Engineer: The target is a putative TIM14, a subunit of the mitochondrial inner membrane import translocase: MKSFPTMDVNNKYYKGGFEPQMTKREACLILGISPSANKLKIKEAHKRIMLLNHPDKGGSPYLAAKINEAKDFIENNK

The starting antibody Fv is: VH: EVQLQQSGPELVKPGASVKVSCKASGYTFNLDFVYWVKQNHGESLEWIAYINTLIGIAFYNQKFQGKATVTLDKSSSTAFMHLNSLTSEDSAVYYCARGFFSPEFWGQGTLVTVSA VL: QAVVTQESALTTSPGETVTLTCRSSTGAITEADDVNWVQEKPDHLFSGLIGVESNRFPGVPARFSGSLTGDKAVLTITGAQTEDEAIYFCALDDDDPIVFGGGTKLTVL

Modelled complex:
Amino acid sequence: MKSFPTMDVNNKYYKGGFEPQMTKREACLILGISPSANKLKIKEAHKRIMLLNHPDKGGSPYLAAKINEAKDFIENNK
Amino acid sequence: EVQLQQSGPELVKPGASVKVSCKASGYTFNLDFVYWVKQNHGESLEWIAYINTLIGIAFYNQKFQGKATVTLDKSSSTAFMHLNSLTSEDSAVYYCARGFFSPEFWGQGTLVTVSA
Amino acid sequence: QAVVTQESALTTSPGETVTLTCRSSTGAITEADDVNWVQEKPDHLFSGLIGVESNRFPGVPARFSGSLTGDKAVLTITGAQTEDEAIYFCALDDDDPIVFGGGTKLTVL
Repeated sequence: MKSFPTMDVNNKYYKGGFEPQMTKREACLILGISPSANKLKIKEAHKRIMLLNHPDKGGSPYLAAKINEAKDFIENNK
Repeated sequence: EVQLQQSGPELVKPGASVKVSCKASGYTFNLDFVYWVKQNHGESLEWIAYINTLIGIAFYNQKFQGKATVTLDKSSSTAFMHLNSLTSEDSAVYYCARGFFSPEFWGQGTLVTVSA
Repeated sequence: QAVVTQESALTTSPGETVTLTCRSSTGAITEADDVNWVQEKPDHLFSGLIGVESNRFPGVPARFSGSLTGDKAVLTITGAQTEDEAIYFCALDDDDPIVFGGGTKLTVL
């Protein structure tokens, strides 16, 4: 399992749920898109989930990195 | 075996709130979405919201923004839907369902009756 | 706003092939609409049948198949059985609301 740099263990999104290496299924799950999503849906979903990952809503730079990784994965592996 | 057990029926007065629970078993709770669906009298279905069980972020049908709030408790593998400011139009059967972009496994439903 | 239309009722007989259709008011249904199919058996017993990309869920009999034909989505039951008597809903992901059809009540006599 690939680990990230140490984060606050009380982060409710981190608790061992992410795979050590991104898969298509995990990327789609993170972004909330189907595997058949077109480029426009990917862009809109990424924008929406990044807005919802605001620090006041329990978001974090760690989760932001995962969301961006998911988008890059989908765009590079379609 | 995947099972979704919902909380029991609710009979409430207009203006009240209810919280419907959906306890998952036989499945890892961070691998898909929990969907919430309203079945209206007359049997039509409306999607209310879903929550991403991996990251805990919810997405709402615009019609239900402000009406419904969905949350998770990962330690008990339970999803919740809170409905506020209830009216007679909220009387329905409410379902939770799990799946990856398609609700595969469904709970048994929770009847909510709003009566003066 | 999309309205998803299905036949209200169909009747078939055991062993026959029946097709249920799903149409969108906004235009042709494509793979990007994430069509899926749900079965409601008596006593509000819901289960998924066909997911995105027309994938049949584990445990769903092979007689059920989903496809896109012309402008519409189709659920085909090849060799219908009496236990297939149910209500069938299609659902589309039409740009973030998921929209359900009105459901088709299938009677198997």

How does it sit?

Analyst: All structures and binding changes here are computed, without confirmation by measurement. Numbering is sequential along each chain; binder residues carry VH or VL, and unprefixed residues are the target's.

VH lays hydrophobic side chains over F18, L29, I30, I49 and L52, with VH N52 hydrogen-bonding to the L29 backbone. VL meets a polar patch: VL D34 hydrogen-bonds to S34 and S36, VL D34 and VL D93 form salt bridges with K41, and VL D96 pairs with R48. Each variant is compared with the parent, the best design so far.

Engineer: Does VH L54I tend to improve or spoil binding?

Analyst: It is predicted to spoil it. The CDR-H2 leucine rests against G17, F18, L29 and I30. Isoleucine branches nearer the backbone and may fit less well, but there is no reliable pose to show why.

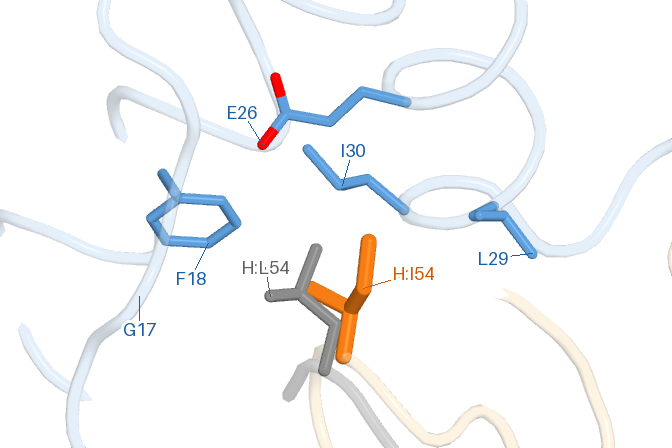
VH L54I, with the old side chain gray, the new one orange, and target G17, F18, E26, L29 and I30 blue. These views use one predicted model apiece and draw its polar contacts as dashes; a bond that most other predictions lack is treated as absent in the text.

Engineer: I'm deciding whether to order VH D32R. Does it bind better or worse?

Analyst: Far worse, by prediction. The CDR-H1 aspartate grazes R25 and L29. Arginine might repel R25, though the variant cannot be placed confidently.

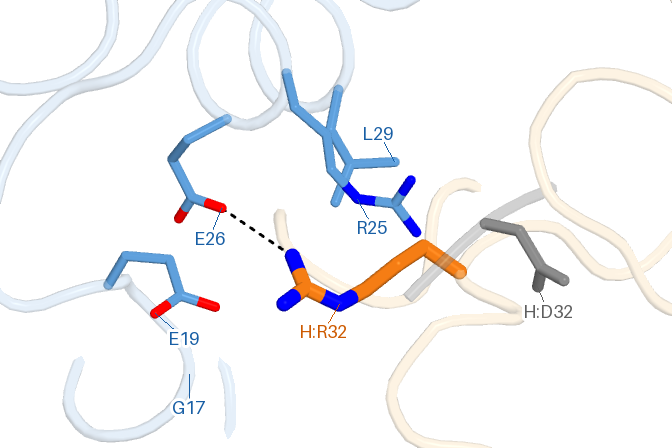
VH D32R near target R25, E26 and L29.

Engineer: Hypothetically, would VH G56I with VL D95H make binding worse or better?

Analyst: Better in the model, and both carry forward. Neither original residue has a steady contact. The isoleucine now brushes P5 and the histidine L40 and E44, while the pose shifts and VL A32 meets N38. Neither mutation can be credited alone.

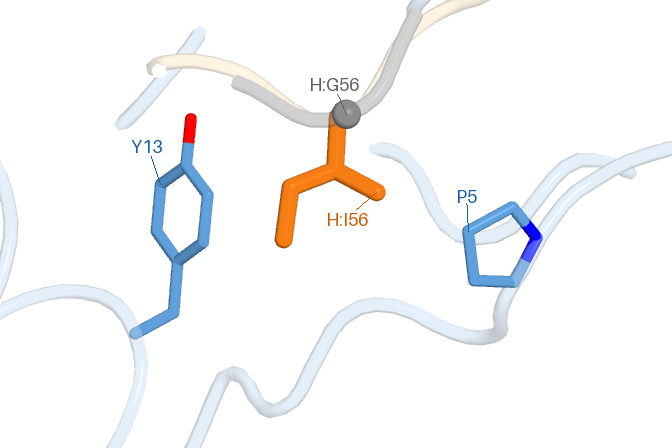
VH G56I with target P5 and Y13.

Engineer: Classify binding after VH L54D as increased, decreased or unchanged.

Analyst: Decreased, as modelled. Leucine's packing against F18 and L29 gives way to a negative charge near E26, so lost hydrophobic contact and repulsion probably both matter.

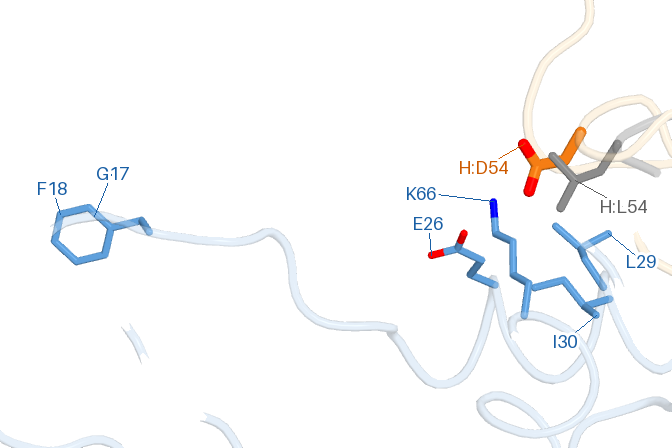
VH L54D beside target F18, E26 and L29.

Engineer: Does VH N52K with VL V52M gain or lose affinity?

Analyst: It is predicted to lose a great deal. In the parent, the asparagine bonds to the L29 backbone and the valine touches S34. Longer side chains may crowd either site, but no dependable pose emerges.

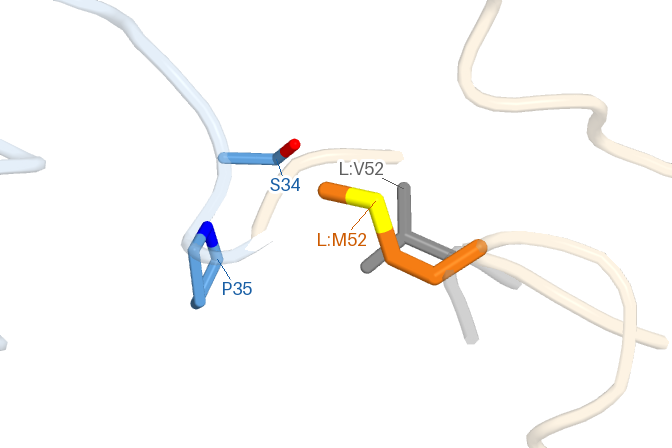
VL V52M laid onto the parent's pose, with target S34 and P35.

Engineer: Do VH L31F and VH L54I together improve or spoil binding?

Analyst: They are expected to spoil it. VH 31 loses its light contact with R25 and L29, while VH 54 keeps F18 and L29. The pose shifts, VL A32 leaves N38 and VL E53 meets S36, so the cause is unclear.

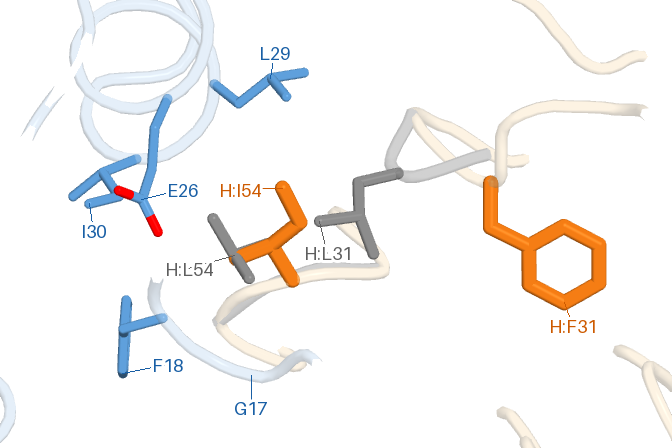
VH L54I and VH L31F with target F18, E26 and L29.

Engineer: If I order VH I55L, VH A58P and VL H95D together, should I expect better or worse?

Analyst: Worse; predicted binding drops. VH 55 keeps F18 but trades I49 and L63 for I30, and the other two positions lose their faint contacts. VH I57 also slips from L52 to I49, suggesting that the hydrophobic loop sits differently.

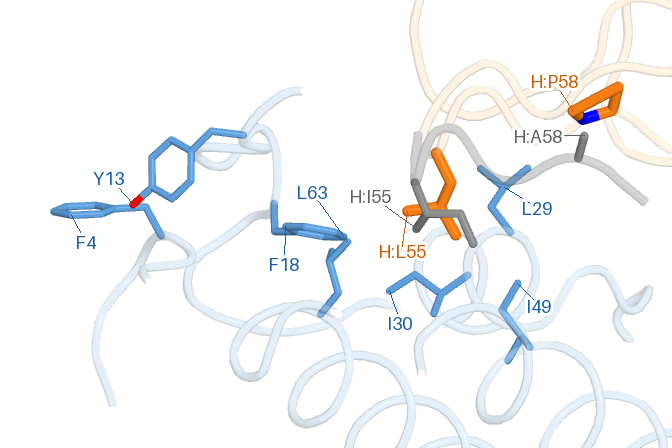
VH I55L and VH A58P with target F18, I30, I49 and L63.

Engineer: Would VH L31I, VH I57L and VL D34F make it worse or better?

Analyst: Worse, as computed. VH 31 gains a backbone hydrogen bond to R25 and VH 57 adds I49. However, the phenylalanine lies against S34 and A37 without aspartate's hydrogen bond or salt bridge, and VL A32 and VL D93 lose bonds to K41. Those polar losses plausibly outweigh the gains.

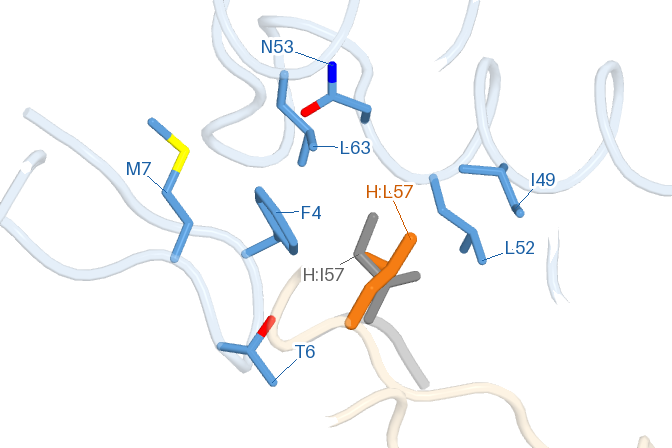
VH I57L near target I49, L52 and N53.

Engineer: How would you classify the effect of VH F59I?

Analyst: Predicted binding is increased, making this the parent. Phenylalanine touches R48, I49 and L52, isoleucine only R48, but VH I57 regains I49 and VL H95 hydrogen-bonds to E44. The smaller side chain may let other residues settle.

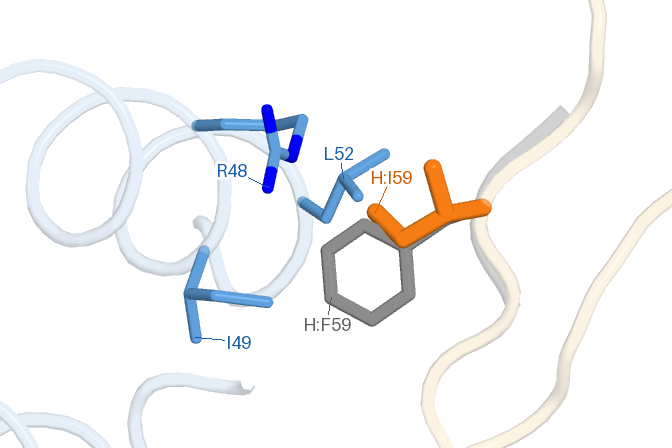
VH F59I with target R48, I49 and L52.

Engineer: Explain whether VL D34E gains or loses affinity.

Analyst: It loses modelled affinity. Glutamate still bonds to S34, but the K41 salt bridge disappears. The extra methylene apparently puts the same charge in a less useful place.

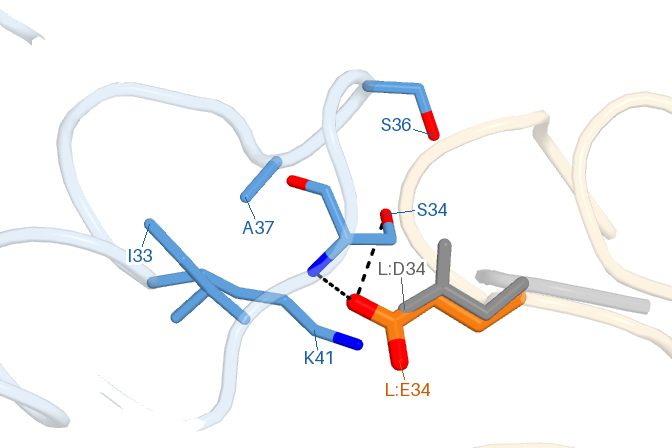
VL D34E near target S34, S36 and K41.

Engineer: Does pairing VH F33L with VL D34E improve or spoil binding?

Analyst: It spoils it, in the prediction. The leucine keeps L29 but loses the ring's contact with G32, and glutamate again misses K41.

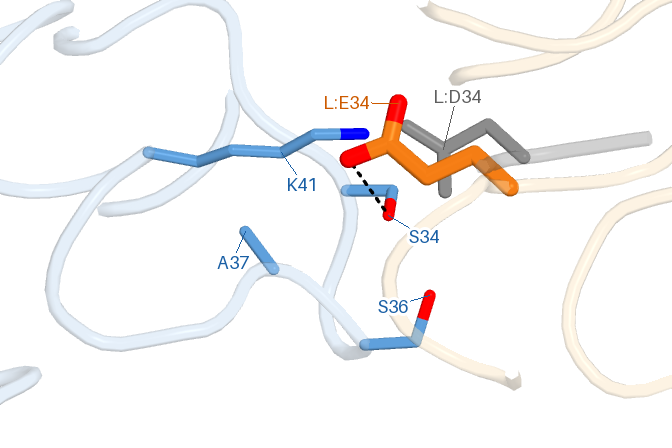
VL D34E with target S34, S36, A37 and K41.

Engineer: I'm considering VH F100Y, VH F101L and VL H95D together. Better or worse than the parent?

Analyst: Better; predicted binding improves, and all three carry forward. In CDR-H3, tyrosine keeps R25 and L29 and adds a hydrogen bond to the R25 backbone, although VH L31 loses its own bond to R25. The new leucine keeps G32 and I33 and exchanges S34 for C28 and L29. VL 95 swaps its hydrogen bond with E44 for a like charge nearby, so the gain probably comes from CDR-H3.

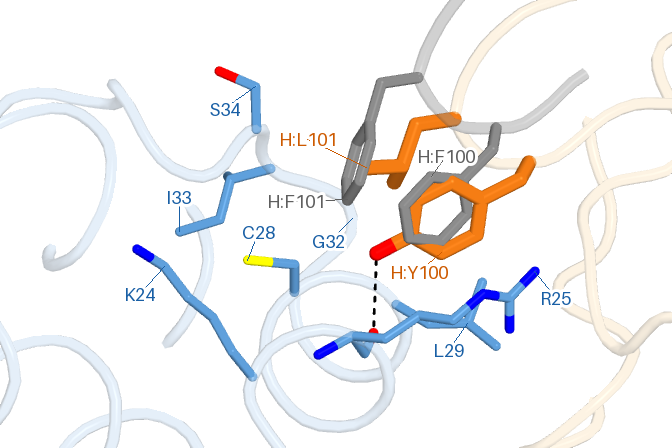
VH F101L and VH F100Y with target R25, C28, L29, G32 and I33.

Engineer: Hypothetically, would VH F33V, VH L54I and VL E53D be worse or better?

Analyst: Worse, by prediction. Valine loses G32 and scarcely reaches L29, while isoleucine loses G17 and I30. The aspartate trades P35 packing for a hydrogen bond to S34, and the pose shifts. Thinner packing around L29 is a likely cost.

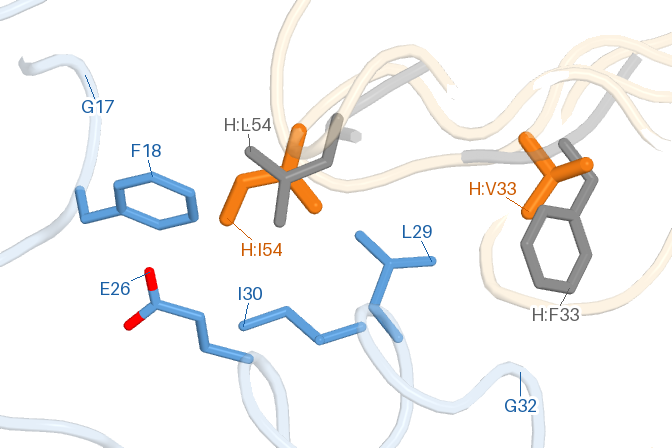
VH L54I and VH F33V with target G17, F18, L29, I30 and G32.

Engineer: Is binding increased, decreased or unchanged by VH I57E?

Analyst: Decreased, in the model. Glutamate keeps L52 but loses N53. Holding a carboxylate against leucine probably costs hydration without offering a charged partner.

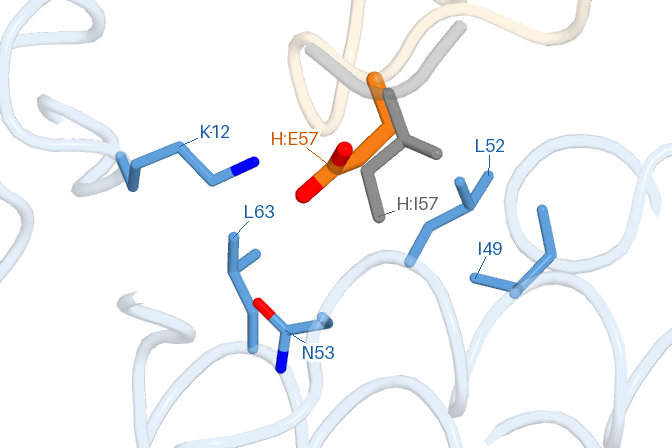
VH I57E near target I49, L52 and N53.

Engineer: Does reverting with VH L101F gain or lose affinity?

Analyst: It loses predicted affinity. The ring touches S34 instead of L29, and contacts elsewhere are both gained and lost. This single mutation supports leucine in this parent, perhaps because it fits more closely against L29.

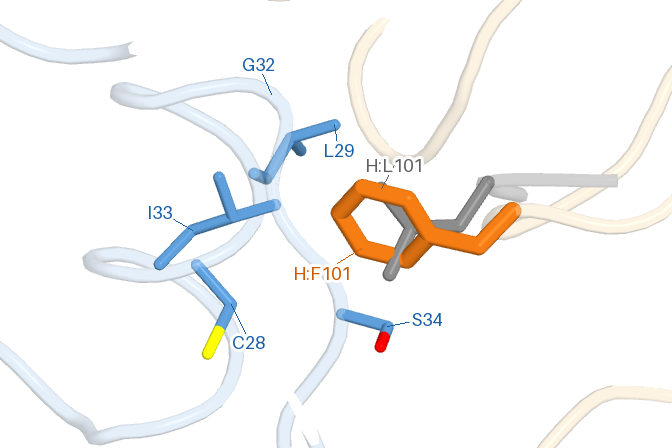
VH L101F with target C28, L29, G32, I33 and S34.

Engineer: Does VH D32P with VL D34Y tend to improve or spoil binding?

Analyst: It is predicted to spoil it severely. Proline packs against L29, while tyrosine bonds to the S34 backbone and touches K41 without a salt bridge. The pose shifts, VH F33 leaves L29, and VH Y100 bonds to I33 instead of R25. Either mutation could be responsible.

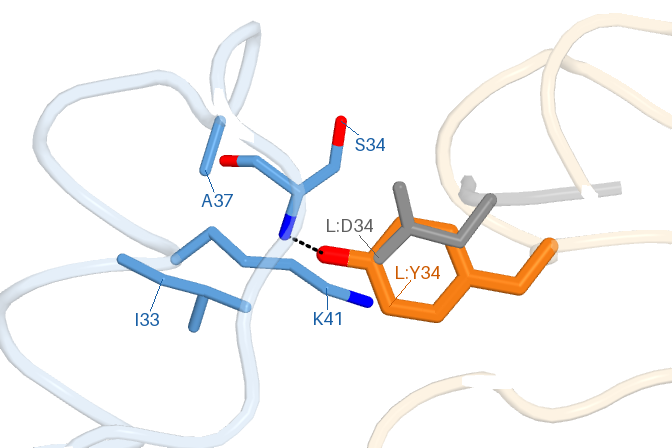
VL D34Y with target I33, S34, A37 and K41.

Engineer: Before I order VH I56V with VH A58S, does it bind better or worse?

Analyst: Neither; predicted binding is about the same, and the parent stays. VH 56 goes from no steady contact to grazing Y14, and VH 58 only brushes L52 either way. Both seem peripheral enough to tolerate small changes.

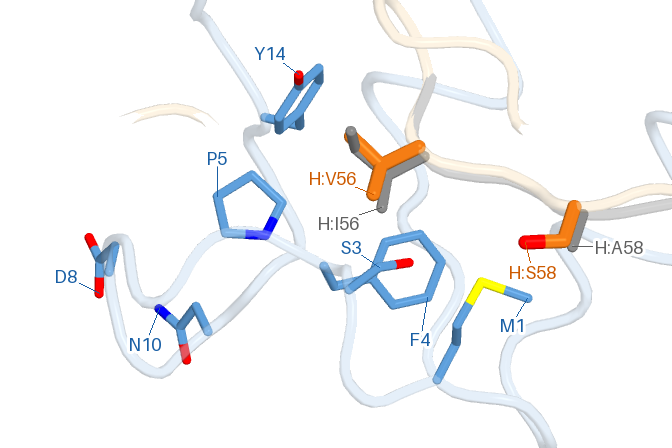
VH I56V and VH A58S with target F4, P5 and Y14.

Engineer: Which design comes out best?

Analyst: The one with VH G56I, VH F59I, VH F100Y and VH F101L, with VL 95 back at aspartate. It is predicted to bind far better than the start, with moderate confidence in the interface.

Its sequence is: VH: EVQLQQSGPELVKPGASVKVSCKASGYTFNLDFVYWVKQNHGESLEWIAYINTLIIIAIYNQKFQGKATVTLDKSSSTAFMHLNSLTSEDSAVYYCARGYLSPEFWGQGTLVTVSA VL: QAVVTQESALTTSPGETVTLTCRSSTGAITEADDVNWVQEKPDHLFSGLIGVESNRFPGVPARFSGSLTGDKAVLTITGAQTEDEAIYFCALDDDDPIVFGGGTKLTVL

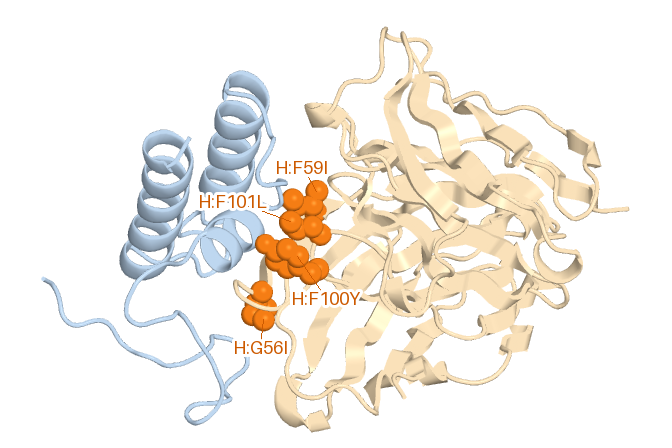
The final complex, with the target pale blue, the binder pale orange and side chains that differ from the start as orange spheres.

Engineer: What does this target want from a binder?

Analyst: The predictions favor closely fitted hydrophobic cover around L29, from VH F33, VH L54 and VH L101, with backbone hydrogen bonds from VH N52 and VH Y100, although the tyrosine's benefit is never isolated. They favor isoleucines at VH 55, 57 and 59, spanning F18, L63, L52 and R48. On the polar side, they favor a short aspartate at VL 34 that reaches both S34 and K41; every variant replacing it loses that salt bridge and fares worse.

They argue against acids at VH 54 or 57, isoleucine at VH 54 and arginine at VH 32. Shrinking VH F33 or lengthening position 52 in VH and VL also looks unfavorable, though that evidence comes only from combined mutations.